A binder for this site on a cupin type-2 domain-containing protein, from unclassified Candidatus Bathyarchaeota, faced a mixed chemical problem. The site spanned strands and loops where aliphatic side chains lay among lysines and carboxylates, so nonpolar surface had to be covered while the neighboring charges were accommodated. The starting design was an 83-residue helical minibinder. All structures and binding outcomes described here were computed, and none was tested by experiment.

Target sequence: MKTNSVDKAPRMSPAKGVEIIILGSSEKVMLTHIIAQPGAVVPDHKHPHDQIGTCIQGEGLLTSGGKKFKTVPGASWYIPGGEIHDWINTSKGETILIETFAPPREDYLSKAK

Starting binder sequence: NLEERMESAEREVDEVAPKAKGEAGKDLMENALRFFKMMRVLEYYGEEEEEFSEEEFEEAEEVLEETLDRLEEALEEFKRENQ

Modelled complex:
């Protein structure tokens, strides 16, 4: 068993105003806690990893595969590997997402401190 | 006169984007991205009026104005450094 917490886990920033905290990673799955400032953007990108997420605070707008979805607390989304997506925090406060990836994001692991 | 500020900012970004260089140019383009993306959010909210509450519109407009404030500051900084 391995444990971590938001205040101790390694973290990295993929874009201004976005912090990704790696709460756990195995050979098969990764769990992240993402904090985004108001108006912060994760611009259009894709990756081979399957992604499943939910929102626990705030709200934003997810665009994926040409479809739009409000990321509000309690909502969930699945983004298959290779699907182009972006996201923006549309709230006046911090938005907090929980995102999982399978397999783990190696690029996050290499940059996290 | 938010609309006039938005139109002015769009024109200024278009004029300077080919010349955006260095840290001020990178900062300018990052702020422009946030502003333009937030504009598209508001356009989408307007197209789907029945799906969004008045409070959601007002909050998004506040975020848009904040991104515009930051873009205007970045434009001023870029102009100072590239006189």
């Amino acid at each position: 068993m391995k444990t971590n917490s938001v205040d101790k886990a390694p973290r990295m920033s993929p874009a201004k105003g976005v912090e990704i905290i790696i709460l756990g990673s195995s050979e098969k799955v990764m769990l992240t806690h993402i904090i985004a400032q108001p108006g912060a953007v994760v611009p259009d990108h894709k990756h081979p990893h399957d992604q499943i997420g939910t929102c626990i605070q705030g709200e934003g707008l997810l665009t994926s595969g040409g479809k739009k979805f409000k990321t509000v607390p309690g909502a969930s989304w699945y983004i298959p590997g290779g699907e182009i997506h972006d996201w923006i925090n549309t709230s006046k406060g911090e938005t907090i997402l929980i995102e999982t990836f399978a397999p783990p994001r190696e690029d996050y692991l290499s940059k996290a401190k | 006169n938010l609309e006039e500020r938005m139109e002015s900012a769009e024109r200024e970004v278009d004029e300077v984007a080919p010349k955006a260089k260095g840290e001020a140019g990178k900062d300018l383009m990052e702020n422009a991205l946030r502003f333009f993306k937030m504009m598209r959010v508001l356009e989408y909210y307007g197209e789907e009026e029945e799906e969004f509450s008045e409070e959601e519109f007002e909050e998004a407009e506040e975020v848009l104005e904040e991104t515009l404030d930051r873009l205007e500051e970045a434009l001023e900084e870029f102009k100072r450094e590239n006189q």

Each variant carried a single mutation in the binder and was compared with the reference, the best design up to that point, which was initially the starting design.

Our model suggested that E66R had little effect on recognition of the target. On binder helix 3, E66 only grazed target P38, and arginine added an equally marginal approach to target K92. Neither charged residue appeared to engage these loops, and the reference was unchanged.

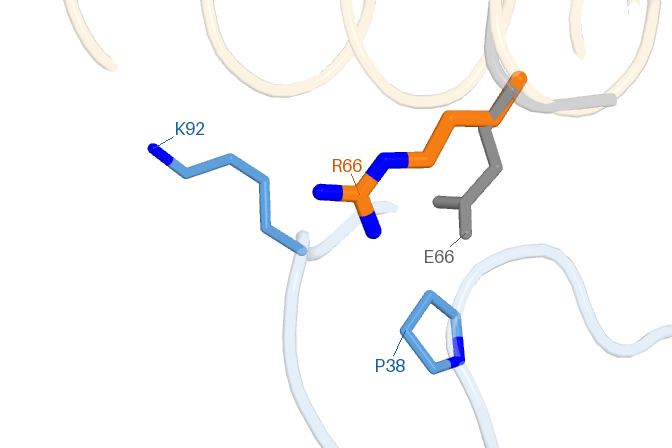
E66R near target P38 and K92, with the old side chain in gray, the new one in orange and target residues in blue. Each close-up shows one of several predicted models, with close polar atoms joined by dashes; only those that persist from model to model count as bonds in the text.

The E56I substitution was predicted to reduce affinity sharply and was discarded. Binder E56, also on helix 3, had formed a salt bridge with target K70 despite lying near the like charge of target E59. The variant could not be placed reliably on the target. Isoleucine cannot pair with lysine, so the lost salt bridge was a plausible cause.

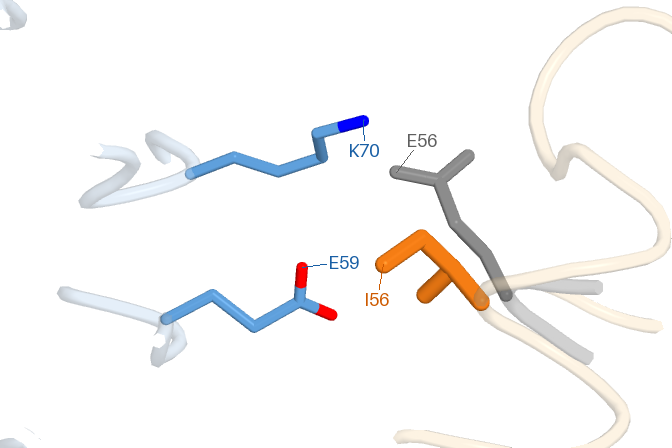
E56I laid onto the earlier design's pose, with target E59 and K70.

Engineered into the reference, F52M loosened predicted binding and was not kept. From a binder loop, F52 had rested against target K70, whereas the methionine variant had no dependable binding arrangement. A flat, rigid ring may cover the lysine's hydrocarbon stem better than a flexible chain does.

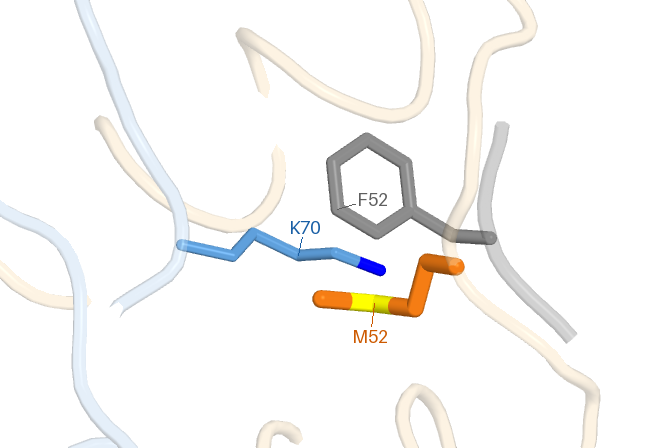
F52M beside target K70.

As a variant of the reference, M38Y was modelled as a much weaker binder and was rejected. Binder M38, on helix 2, had lain against target I88 and T90. With tyrosine the position of the binder became uncertain, possibly because the ring could not fit a space to which methionine could adapt.

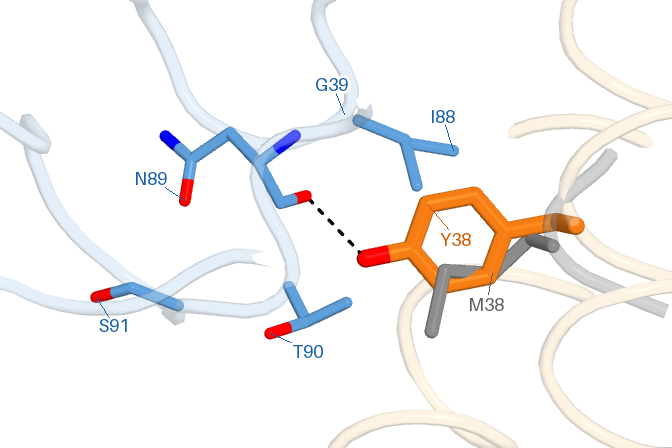
M38Y with target G39, I88 and T90.

There was reason to expect that V41Y would make binding far weaker. Binder V41, about a turn further along helix 2, had made compact nonpolar contacts with target L61 and T90. No convincing complex emerged for the variant, suggesting that tyrosine was too large for this close approach. Valine was retained.

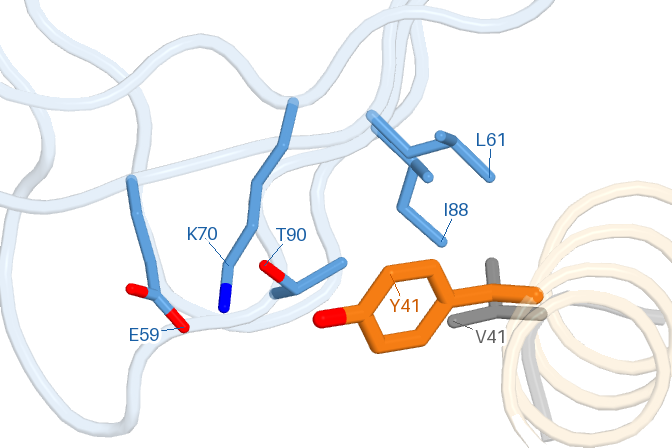
V41Y with target L61, I88 and T90.

Relative to the reference, A60V greatly weakened the computed association and was set aside. Binder A60, on helix 3, had only brushed target T90, and the variant's placement was unreliable. So slight a contact did not explain the loss, although a β-branched residue might have crowded the interface or destabilized the helix.

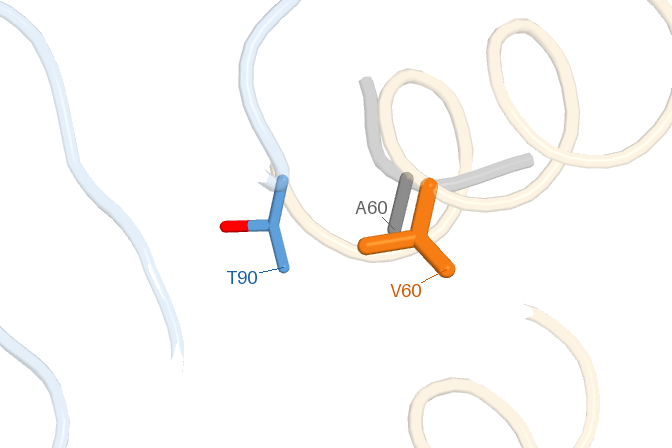
A60V near target T90.

Our model suggested that K37N severely hindered recognition. Binder K37, on helix 2, had laid its aliphatic stem along target V41 and I88 and formed a salt bridge with target D86. The variant gave no trustworthy complex. Being short and neutral, asparagine probably served neither role, and lysine stayed.

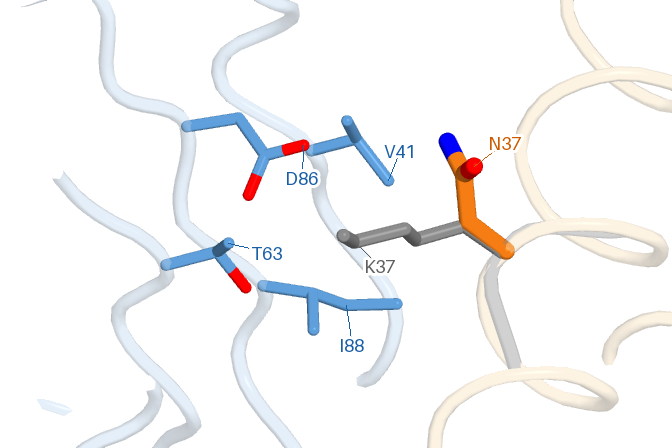
K37N laid onto the earlier design's pose, with target V41, D86 and I88.

The Y44V substitution reduced predicted affinity and was likewise dropped. Binder Y44, on helix 2, had covered target L61 and K68, and the binding arrangement was left in doubt without it. Valine, though nonpolar, presumably lacked the reach to span both residues.

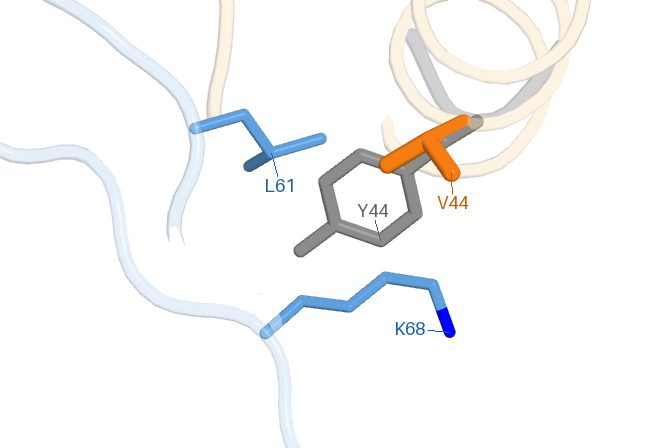
Y44V with target L61 and K68.

Engineered into the reference, R34Q tightened predicted binding substantially. On binder helix 2, glutamine preserved the arginine's hydrogen bond to the backbone of target K16 and its contacts with target G39, A40 and V41, but no longer lay against K16. Binder E30 and N31 now met that lysine, and binder V63 reached target P38. Removing a bulky cation from beside a lysine may have relieved repulsion and let the helices settle closer. This variant became the reference.

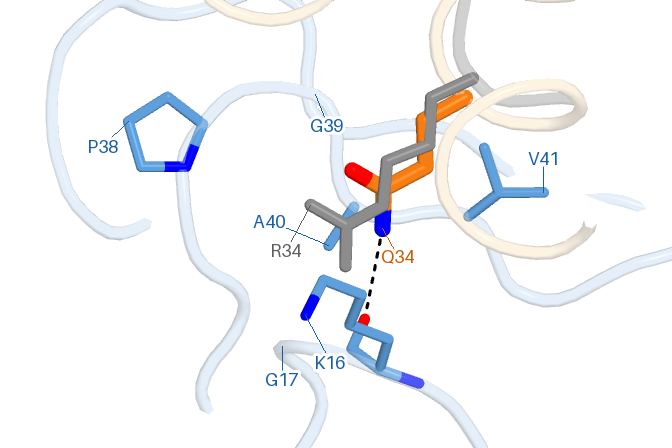
R34Q with target K16, G39, A40 and V41.

As a variant of the new reference, E66M was predicted to be a stronger binder. Where glutamate had scarcely reached target P38, methionine nestled against both P38 and target K92, although binder E62 lost its nonpolar contact with K92. Since arginine had brought no gain, the proline ring and lysine stem seemed to favor an uncharged, hydrophobic partner. E66M was carried forward with R34Q in the reference.

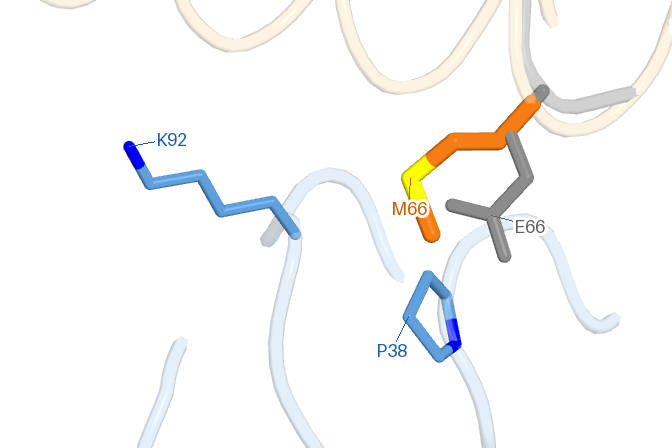
E66M with target P38 and K92.

There was reason to expect that M38W would make binding much weaker. The methionine's contacts with target I88 and T90 gave way to a complex that could not be modelled with confidence. Tryptophan thus behaved like tyrosine, strengthening the inference that the position had no room for a large ring, and it was rejected.

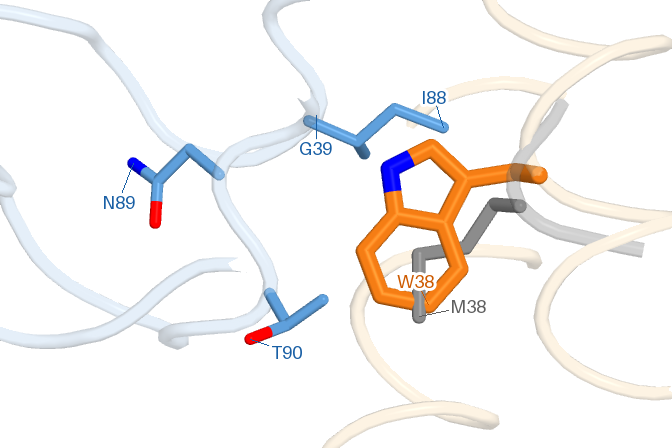
M38W with target G39, I88 and T90.

Relative to the reference, E56D did not appreciably alter the computed association and was not adopted. Aspartate kept both the salt bridge to target K70 and the proximity to target E59. Together with the isoleucine result, this suggested that the negative charge mattered more than side-chain length.

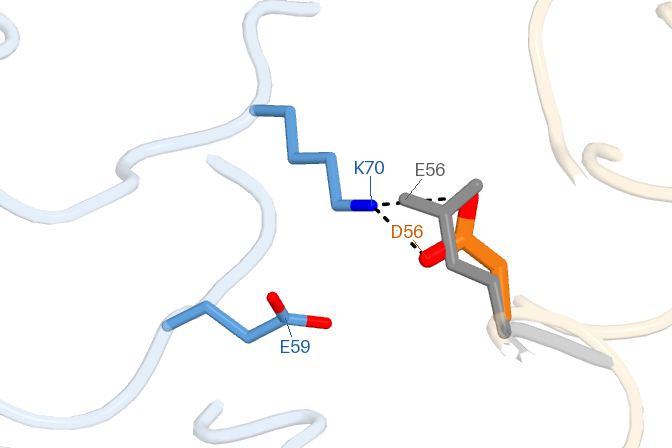
E56D with target E59 and K70.

Our model suggested that M38T left recognition essentially unaffected. Threonine made only glancing contact with target G39 and I88, in place of methionine's fuller contact with I88 and T90. Binder Q34 also disengaged from target V41, and binder V63 from target P38. Position 38 apparently tolerated underfilling far better than overfilling, but with no gain, methionine remained.

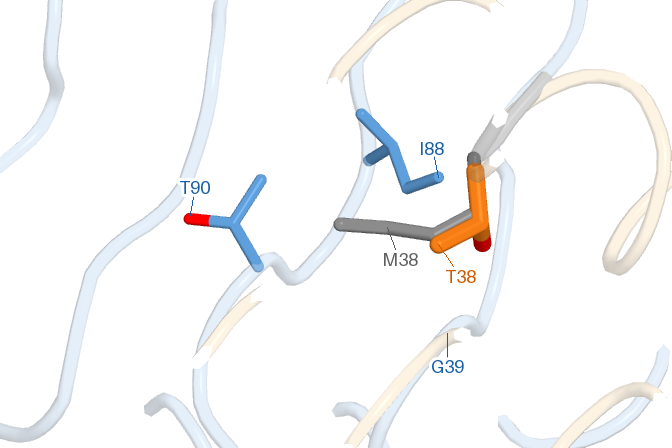
M38T with target G39, I88 and T90.

The K79R substitution was neutral with respect to predicted affinity and was not retained. Neither residue at this position, late in binder helix 3, made persistent contact with the target, so exchanging one cation for another had little to act on.

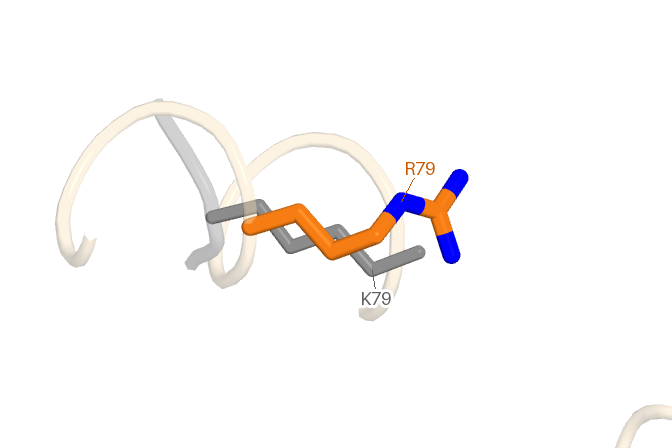
K79R, with no target residue close enough to be drawn.

Engineered into the reference, V63A preserved predicted binding. On binder helix 3, valine had sat against target P38, S91 and K92, whereas alanine lightly touched target G39, T90, S91 and K92. Binder M38 and T67 gained contact with G39, binder E62 returned to K92, and binder E59 moved away from the like-charged target E59. These adjustments may have offset the smaller side chain. The reference kept valine.

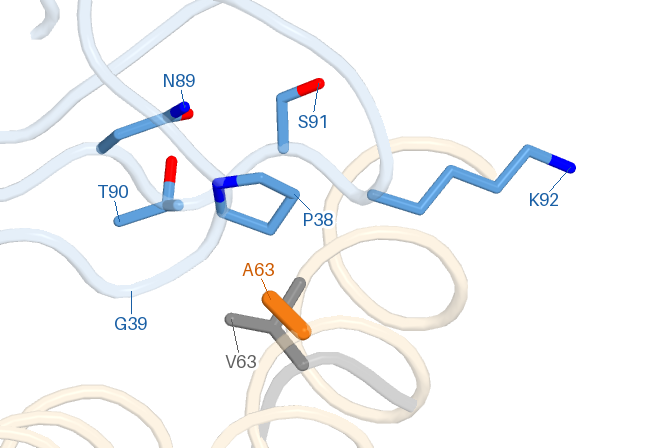
V63A with target P38, G39, S91 and K92.

As a variant of the reference, D27R was modelled as an about equally effective binder and was not taken up. Binder D27, on helix 2, had formed a salt bridge with target K16, while arginine found no stable partner. That the charge could be reversed suggested that this pair contributed little.

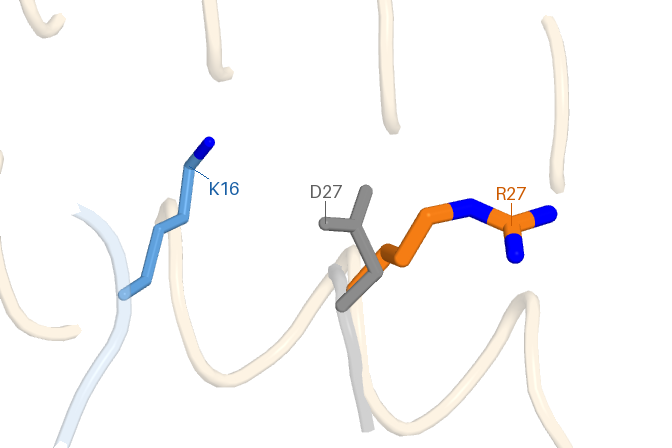
D27R near target K16.

There was reason to expect that V63G would make binding markedly weaker. Glycine lost valine's contact with target P38 and only skimmed target S91 and K92, and binder Q34 left target V41. Binder M38, E59 and E62 adjusted much as they had with alanine, so contacts explained the difference poorly. Losing the last methyl group, along with glycine's low helix propensity, may have been responsible. The mutation was discarded.

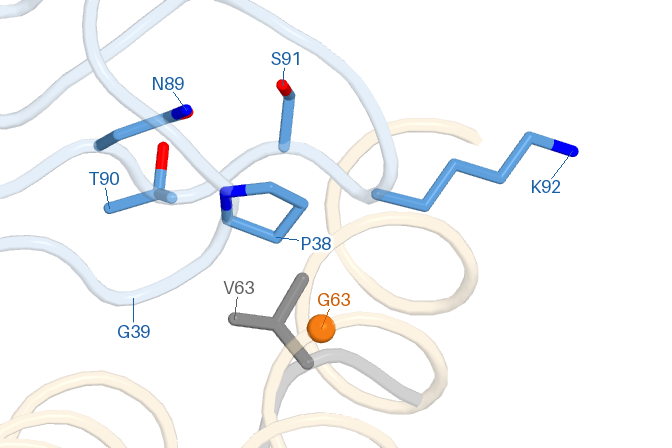
V63G with target P38, S91 and K92.

Relative to the reference, D27A left the computed association about the same and was not incorporated. Alanine gave up the salt bridge to target K16 and formed no lasting contact of its own. As with arginine, the pair seemed dispensable, perhaps because exposure to water weakened it.

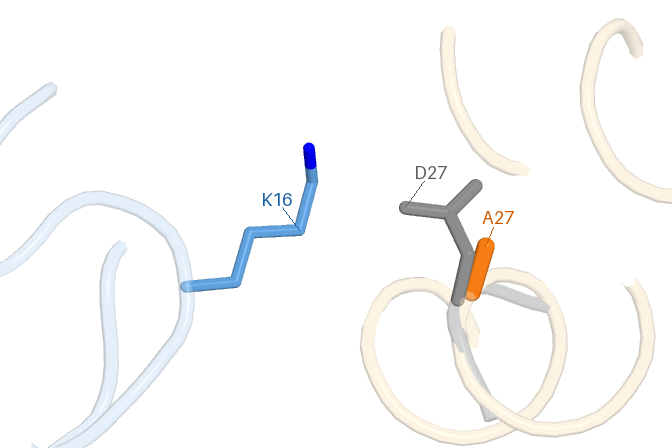
D27A near target K16.

Our model suggested that V63L hindered recognition, and it was rejected. Leucine kept contact with target P38 but met target G39 and T90 instead of S91 and K92. Binder E62 regained its nonpolar contact with K92, while binder M38 lost target T90 and binder M66 lost K92. The longer side chain probably displaced its neighbors, which, with the alanine and glycine results, pointed to a narrow range of acceptable sizes.

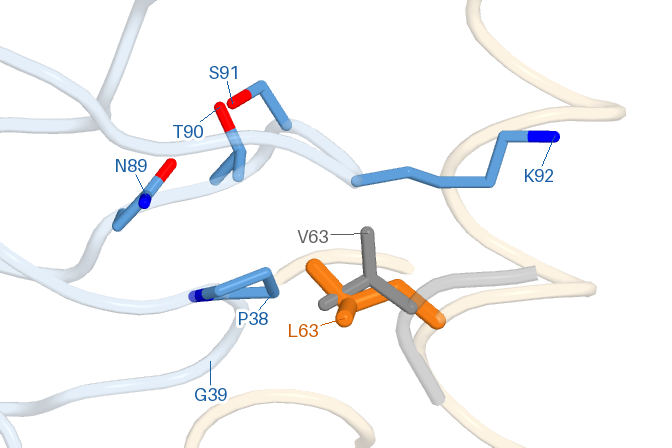
V63L with target P38, G39, T90 and K92.

The best design overall combined R34Q and E66M. It was predicted to bind far better than the starting design, through a confidently modelled interface.

Final binder sequence: NLEERMESAEREVDEVAPKAKGEAGKDLMENALQFFKMMRVLEYYGEEEEEFSEEEFEEAEEVLEMTLDRLEEALEEFKRENQ

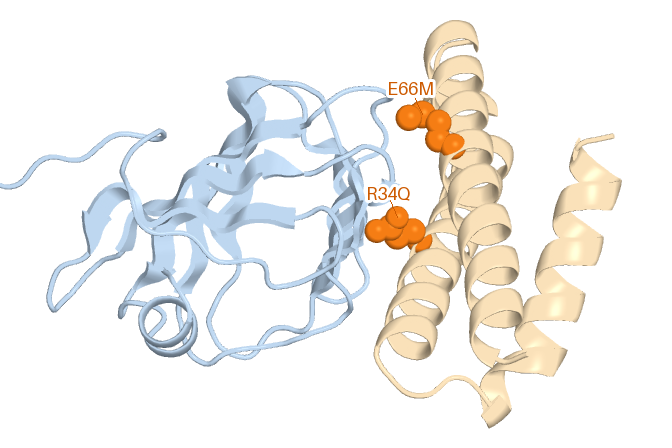
The final complex, with the target in pale blue, the binder in pale orange and the side chains of R34Q and E66M as orange spheres.

On binder helix 2, the predictions favored neutral glutamine over arginine at 34, hydrogen-bonded to the backbone of target K16, and lysine at 37, lying across target V41 to pair with target D86. Facing target I88 and T90, they favored modest side chains: methionine or threonine at 38 and valine at 41. Aromatic residues were preferred at binder 44, over target L61 and K68, and at binder 52, against target K70. On helix 3, they favored a carboxylate of either length at 56 for K70, alanine at 60, valine or alanine at 63, and methionine at 66 against target P38 and K92. Binder positions 27 and 79 tolerated the changes tried. The mutations predicted to harm binding, and so best avoided, placed large rings at 38 or 41, valine at 60, or glycine or leucine at 63, or removed the charges at 37 and 56 or the rings at 44 and 52.